Editing a minibinder against molybdopterin synthase

The starting design is a 77-residue helical minibinder that lays its second and third helices against the catalytic subunit of molybdopterin synthase from Pseudomonadota. All structures here are computed, and every verdict on binding comes from a prediction about the interface rather than a measurement.

Target sequence: MQGATIHSWLNISIFEHDFDLGVEEHNLRTQDIDNNGALVAFQGMVRVFDQAIALKSLFIEHMPLVTEKEIGKIAILARKNWNISQCRIIHRVGMLAKNEKIMLIIVTAKHRSEAFNAAQFIMDYLKTAAPFWKREFFEDGSSIWVEPKTSDTIAAARW

Starting design: SVREEARRYLKEASELLDEGDPSKNEAAYKQFKKGTKTASKALAENPDDEELIEEVKKYARKMPARINENLRKQKAQ

Binder Y29, F32, T36, A60, M63, P64 and I67 gather around the target's strand tryptophans, W133 and W145. Nearby, binder N68 hydrogen-bonds to the target's W145 backbone and to E147. Binder I53 and K57 meet a target helix bearing V66, K69, E70 and K73, and salt bridges dot the rim. Each candidate is compared with the template, meaning the best design so far, which is initially the starting design. Edits always refer to binder residues.

1. Problem: What does S40N, written here as S40→N, do in helix 2 when combined with a helix 3 edit as S40→N + K57→F? Solution: Computed binding goes down, so the template stays. N40 rests on target L65, whereas serine hydrogen-bonds to the backbone of target P64. F57 lies against target V66, E70 and P131 but cannot make lysine's salt bridge to E70 or its hydrogen bond to the A129 backbone. Binder Y29 also loses its hydrogen bonds. Neither edit can be blamed individually.

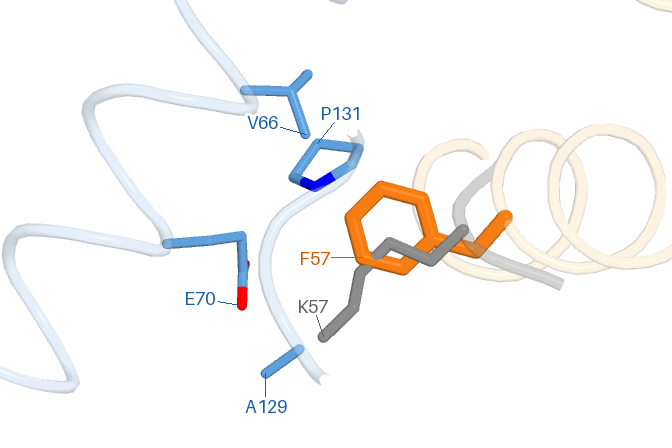
K57→F beside target V66, E70, A129 and P131, with the old side chain gray, the new one orange and target residues blue. Only one of the repeated predictions is pictured each time, with dashes for its possible hydrogen bonds; only those that persist from model to model count as bonds in the text.

2. Problem: How does P47→L + N68→Y fare, in the loop after helix 2 and in helix 3? Solution: Predicted binding is much weaker, and the pair is dropped. L47 keeps the backbone hydrogen bond to target K69 and adds packing there. Y68 only grazes target E147, giving up asparagine's hydrogen bonds and its contact with I144, while binder R72 loses its salt bridge to E147. A bulky ring displacing a well-fitted amide is the likelier cause.

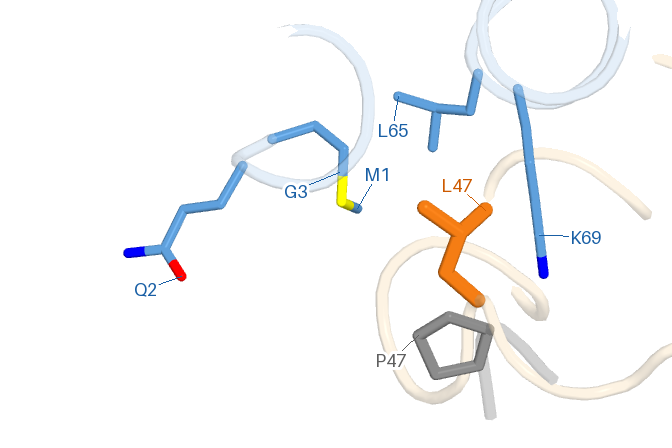
P47→L with target M1, Q2, G3, L65 and K69.

3. Problem: What happens with T36→W + A44→K in helix 2? Solution: The pair is predicted to be neutral and is not kept. W36 touches target M63 and W133, just as threonine does, and K44 settles against target L65, which alanine only brushes. Binder Y29 and F32 lose contact with target W133, so the extra bulk may simply trade one contact for another.

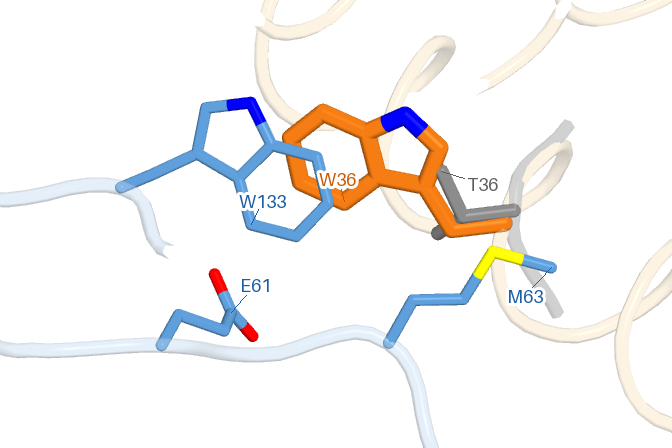
T36→W with target E61, M63 and W133.

4. Problem: What is the effect of K33→A in helix 2? Solution: It is predicted to be tolerated, with no gain to change the template. Lysine lies along target E61 and forms a salt bridge with it, while alanine makes no lasting contact. That bridge appears dispensable, perhaps because water competes well for charges at the rim.

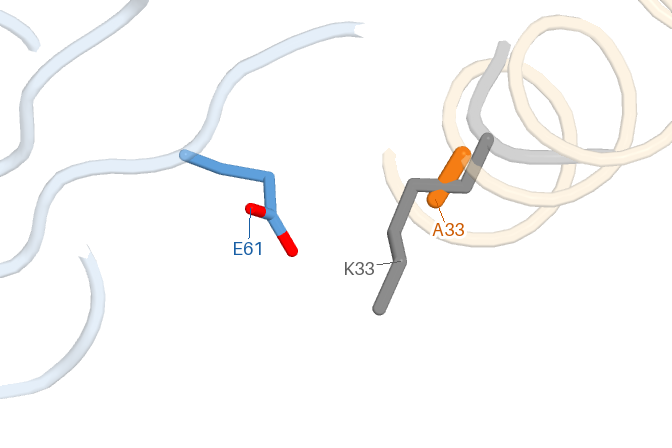
K33→A with target E61.

5. Problem: How does E50→M + A65→T in helix 3 compare? Solution: Computed binding hardly moves, and the template stands. M50 gives up salt bridges to target K69 and K73 but also removes a negative charge near target E70. T65 adds a hydrogen bond to target E147, which alanine merely touches. These effects may cancel, or each may be small.

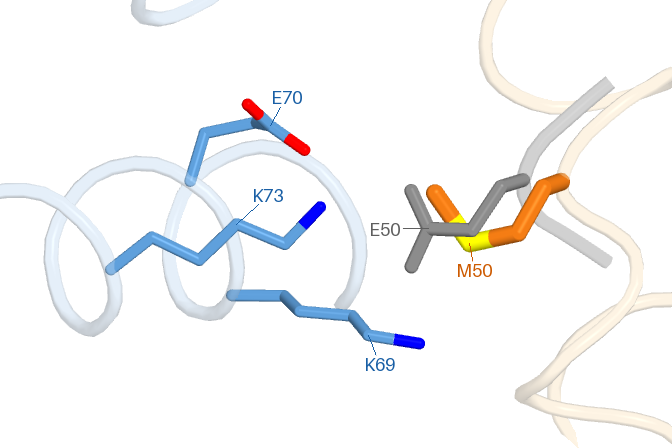
E50→M with target K69, E70 and K73.

6. Problem: What follows from A60→G in helix 3? Solution: The edit is predicted to be neutral and is left behind. Alanine's methyl group rests on target W133, whereas glycine hydrogen-bonds to that residue through its backbone. The new bond may make up for a modest loss of packing.

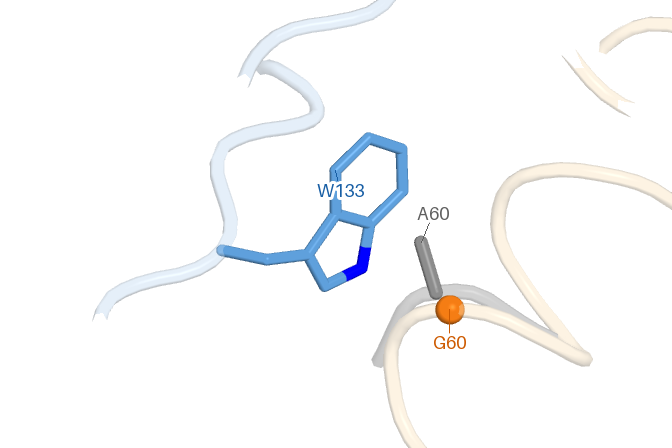
A60→G with target W133.

7. Problem: What does K57→I do in helix 3? Solution: Predicted binding is about the same, so lysine stays. Isoleucine loses the salt bridge to target E70 and the hydrogen bond to the A129 backbone, but nestles against V66, E70 and P131. Binder R61 takes over the bond to A129, and binder E50 and E54 no longer crowd E70's negative charge. With such compensation, position 57 evidently need not be charged.

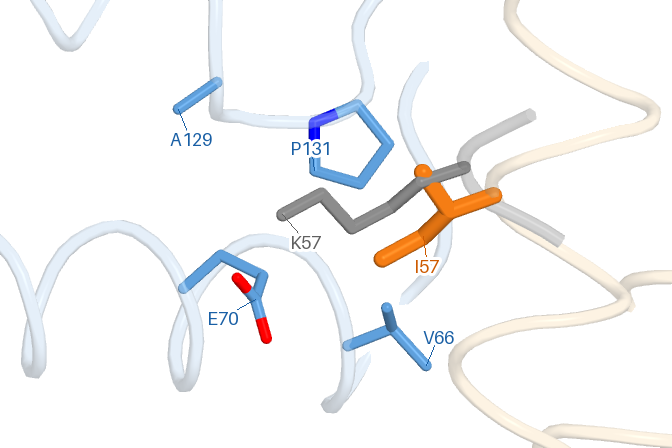
K57→I with target V66, E70, A129 and P131.

8. Problem: How does helix 3 respond to M63→Y + N68→E? Solution: The candidate is predicted to bind worse and is discarded. Methionine reaches both target W133 and W145, but Y63 reaches only W145. E68 keeps the hydrogen bond to the target's W145 backbone, yet replaces the bond to E147 with a close approach of like charges. Either poorer packing or repulsion could explain the decline.

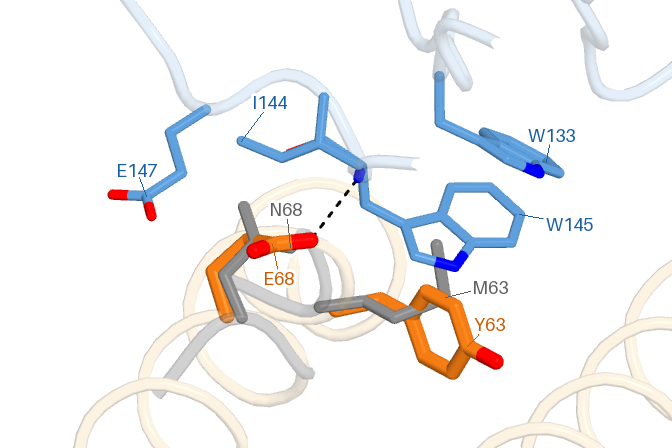
M63→Y + N68→E with target W133, I144, W145 and E147.

9. Problem: What comes of Y29→R + K57→L, in helices 2 and 3? Solution: This combination is predicted to be deleterious, leaving the template unchanged. R29 forms a salt bridge with target E61 and still touches W145, but loses W133 and brings positive charge near R135. L57 rests on target E70 and P131 without lysine's polar bonds. Isoleucine's tolerance at 57 casts suspicion on R29, though leucine may fit differently.

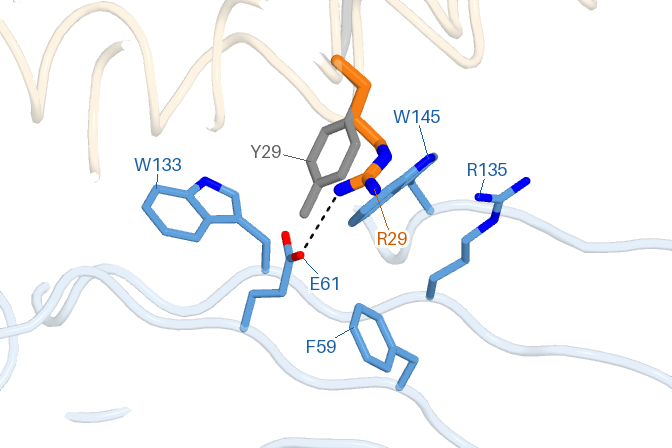
Y29→R with target F59, E61, W133, R135 and W145.

10. Problem: How does D48→Q + R61→M perform, in the loop and helix 3? Solution: Computed binding stays level, and neither edit is retained. Q48 only skims target K69, with which aspartate forms a salt bridge. Position 61 has little contact either way: arginine brushes target T128 and P148, and methionine just T128. Again, a peripheral salt bridge seems expendable.

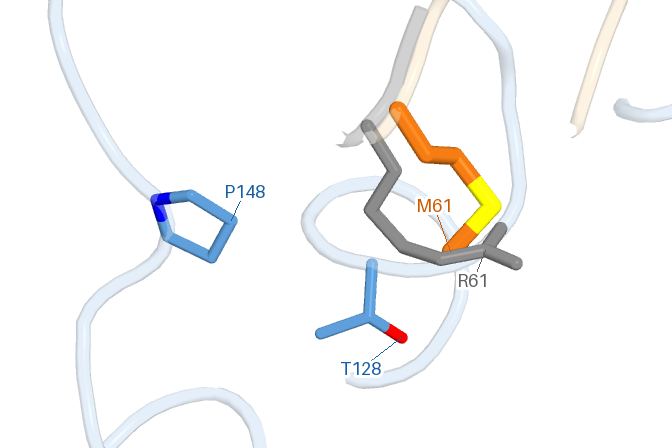
R61→M with target T128 and P148.

11. Problem: What about S40→A + K57→G, in helices 2 and 3? Solution: Predicted binding is weaker, so the template holds. A40 loses the hydrogen bond to target P64's backbone and makes only glancing contact with target M63, P64 and L65. G57 has no stable partner. Both edits remove interactions without supplying replacements, and glycine may also loosen the helix.

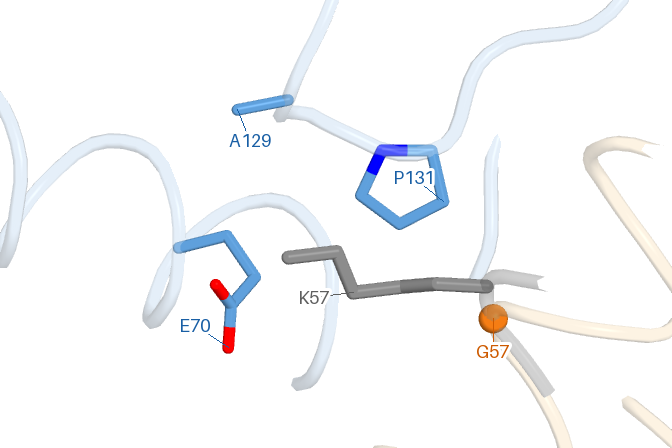
K57→G with target E70, A129 and P131.

12. Problem: What does S40→V do in helix 2? Solution: It is predicted to be advantageous and enters the template. Valine sacrifices serine's hydrogen bond but packs against the target loop at M63, P64 and L65. Because the edit stands alone, the gain belongs to it. A compact, branched hydrophobic group apparently covers this patch in a way that the asparagine and alanine of earlier candidates do not.

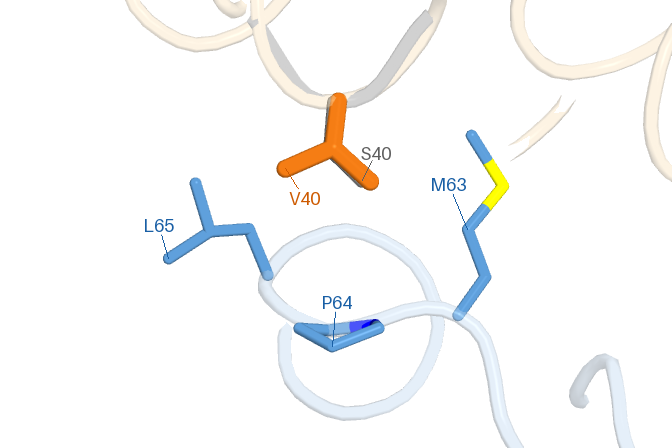
S40→V with target M63, P64 and L65.

13. Problem: How do the neighboring helix 3 edits P64→A + A65→R fare? Solution: Computed binding goes up, and both are carried forward. A64 keeps proline's contacts with target W145 and E147, while R65 touches E147 more lightly than alanine does, so local contacts explain little. Elsewhere, binder T36 and V56 gain contact with target W133, and binder L43 with target V66. Removing a proline may let the helix seat better, but the edits are not tested separately.

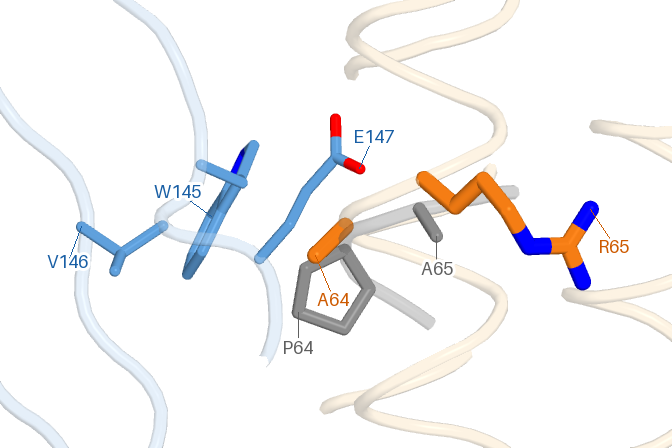
P64→A + A65→R with target W145, V146 and E147.

14. Problem: What does K57→L + M63→Y do in helix 3 of this template? Solution: The pair is predicted to be severely damaging and is rejected. L57 packs against target E70 and P131 but loses the hydrogen bond to A129's backbone. Y63 touches target W145, as methionine does here, and binder E26 loses its salt bridge to target R135. These changes hardly account for so large a drop, although each edit also appears in an earlier unfavorable pair.

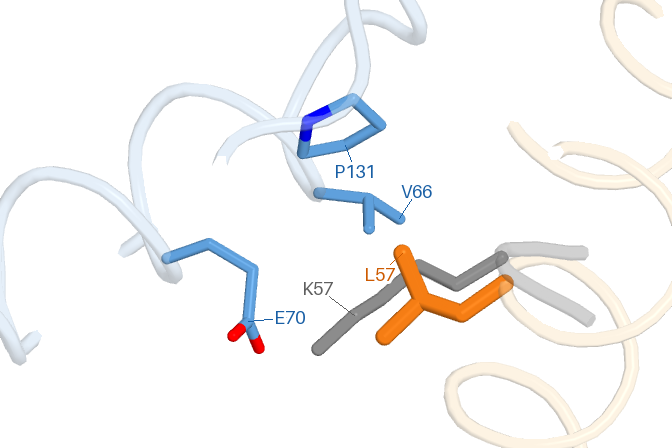
K57→L with target V66, E70 and P131, the old binder being laid onto the new pose.

15. Problem: What results from L43→F + A60→I, in helices 2 and 3? Solution: This candidate is predicted to bind better and becomes the template. F43 keeps leucine's contact with target V66 and extends to target M63. I60 keeps alanine's contact with target W133 and adds P131. Binder K57 also regains its salt bridge to target E70. Fuller coverage of nonpolar surface is a plausible reason, though the credit cannot be divided.

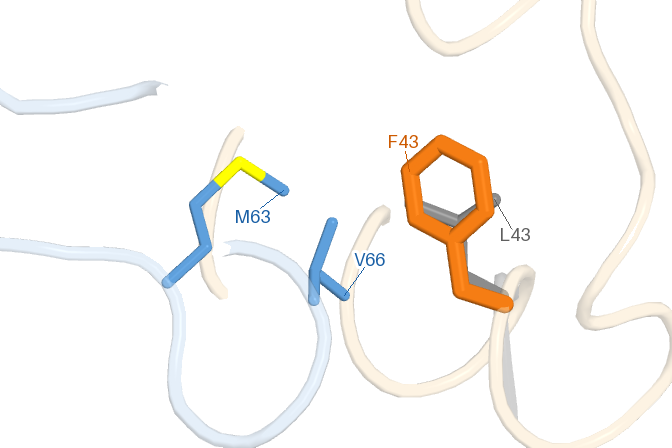
L43→F with target M63 and V66.

16. Problem: How does K57→R + A64→M in helix 3 compare? Solution: Computed binding goes down, so the template is retained. R57 preserves lysine's polar bonds to target E70 and A129. M64 reaches target W133 and W145 as well as alanine's partner, E147, but binder M63 loses target W145 and binder R65 loses target P148. The longer side chain may displace its neighbors, although arginine could also contribute.

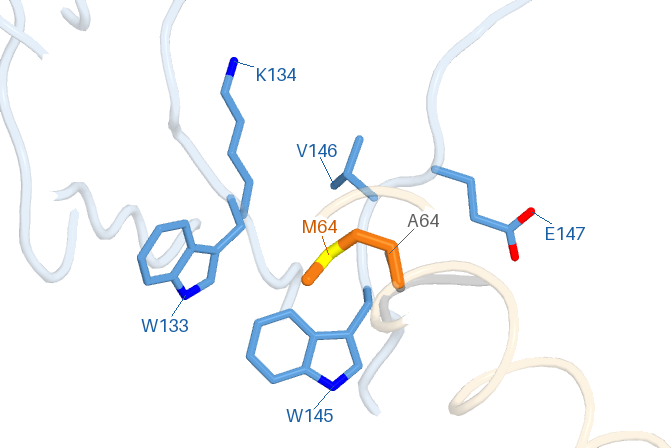
A64→M with target W133, K134, W145, V146 and E147.

The best design is candidate 15, which carries S40→V + L43→F + A60→I + P64→A + A65→R. It is predicted to bind far better than the starting design, and its interface is modelled with confidence.

Final design: SVREEARRYLKEASELLDEGDPSKNEAAYKQFKKGTKTAVKAFAENPDDEELIEEVKKYIRKMARRINENLRKQKAQ

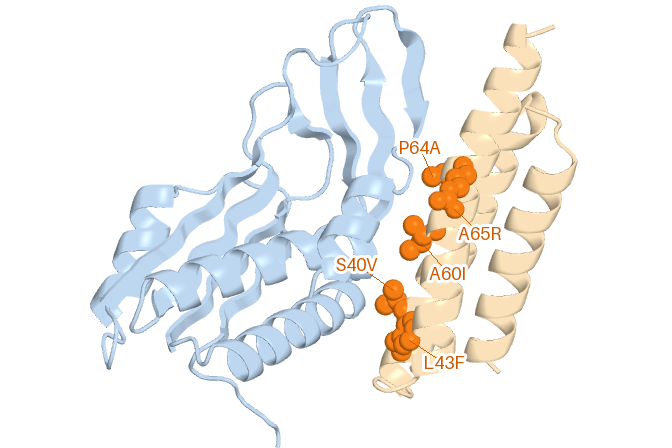
The final complex, with the target pale blue, the binder pale orange and side chains that differ from the start shown as orange spheres.

The predictions favor a binder that covers this target's nonpolar surface with well-sized side chains. Binder V40 and F43 serve the patch around target M63 and V66, while I60 spans target P131 and W133. Binder Y29, F32, T36, M63 and I67 surround the target's tryptophans. Small A64 is favored alongside R65, and N68 provides an uncharged amide for the target's W145 backbone and E147. Of the retained edits, only V40 has support on its own.

At binder position 57, lysine or isoleucine appears adequate against target E70. The rim salt bridges from binder positions 33, 48 and 50 each seem negotiable. The predictions, drawn here from paired edits, argue against tyrosine at 63, tyrosine or glutamate at 68, arginine at 29 near target R135, methionine at 64, and stripping positions 40 and 57 down together. They favor added hydrophobic bulk where it reaches more of the target while leaving the packing around W145 and the hydrogen bonds of binder N68 intact.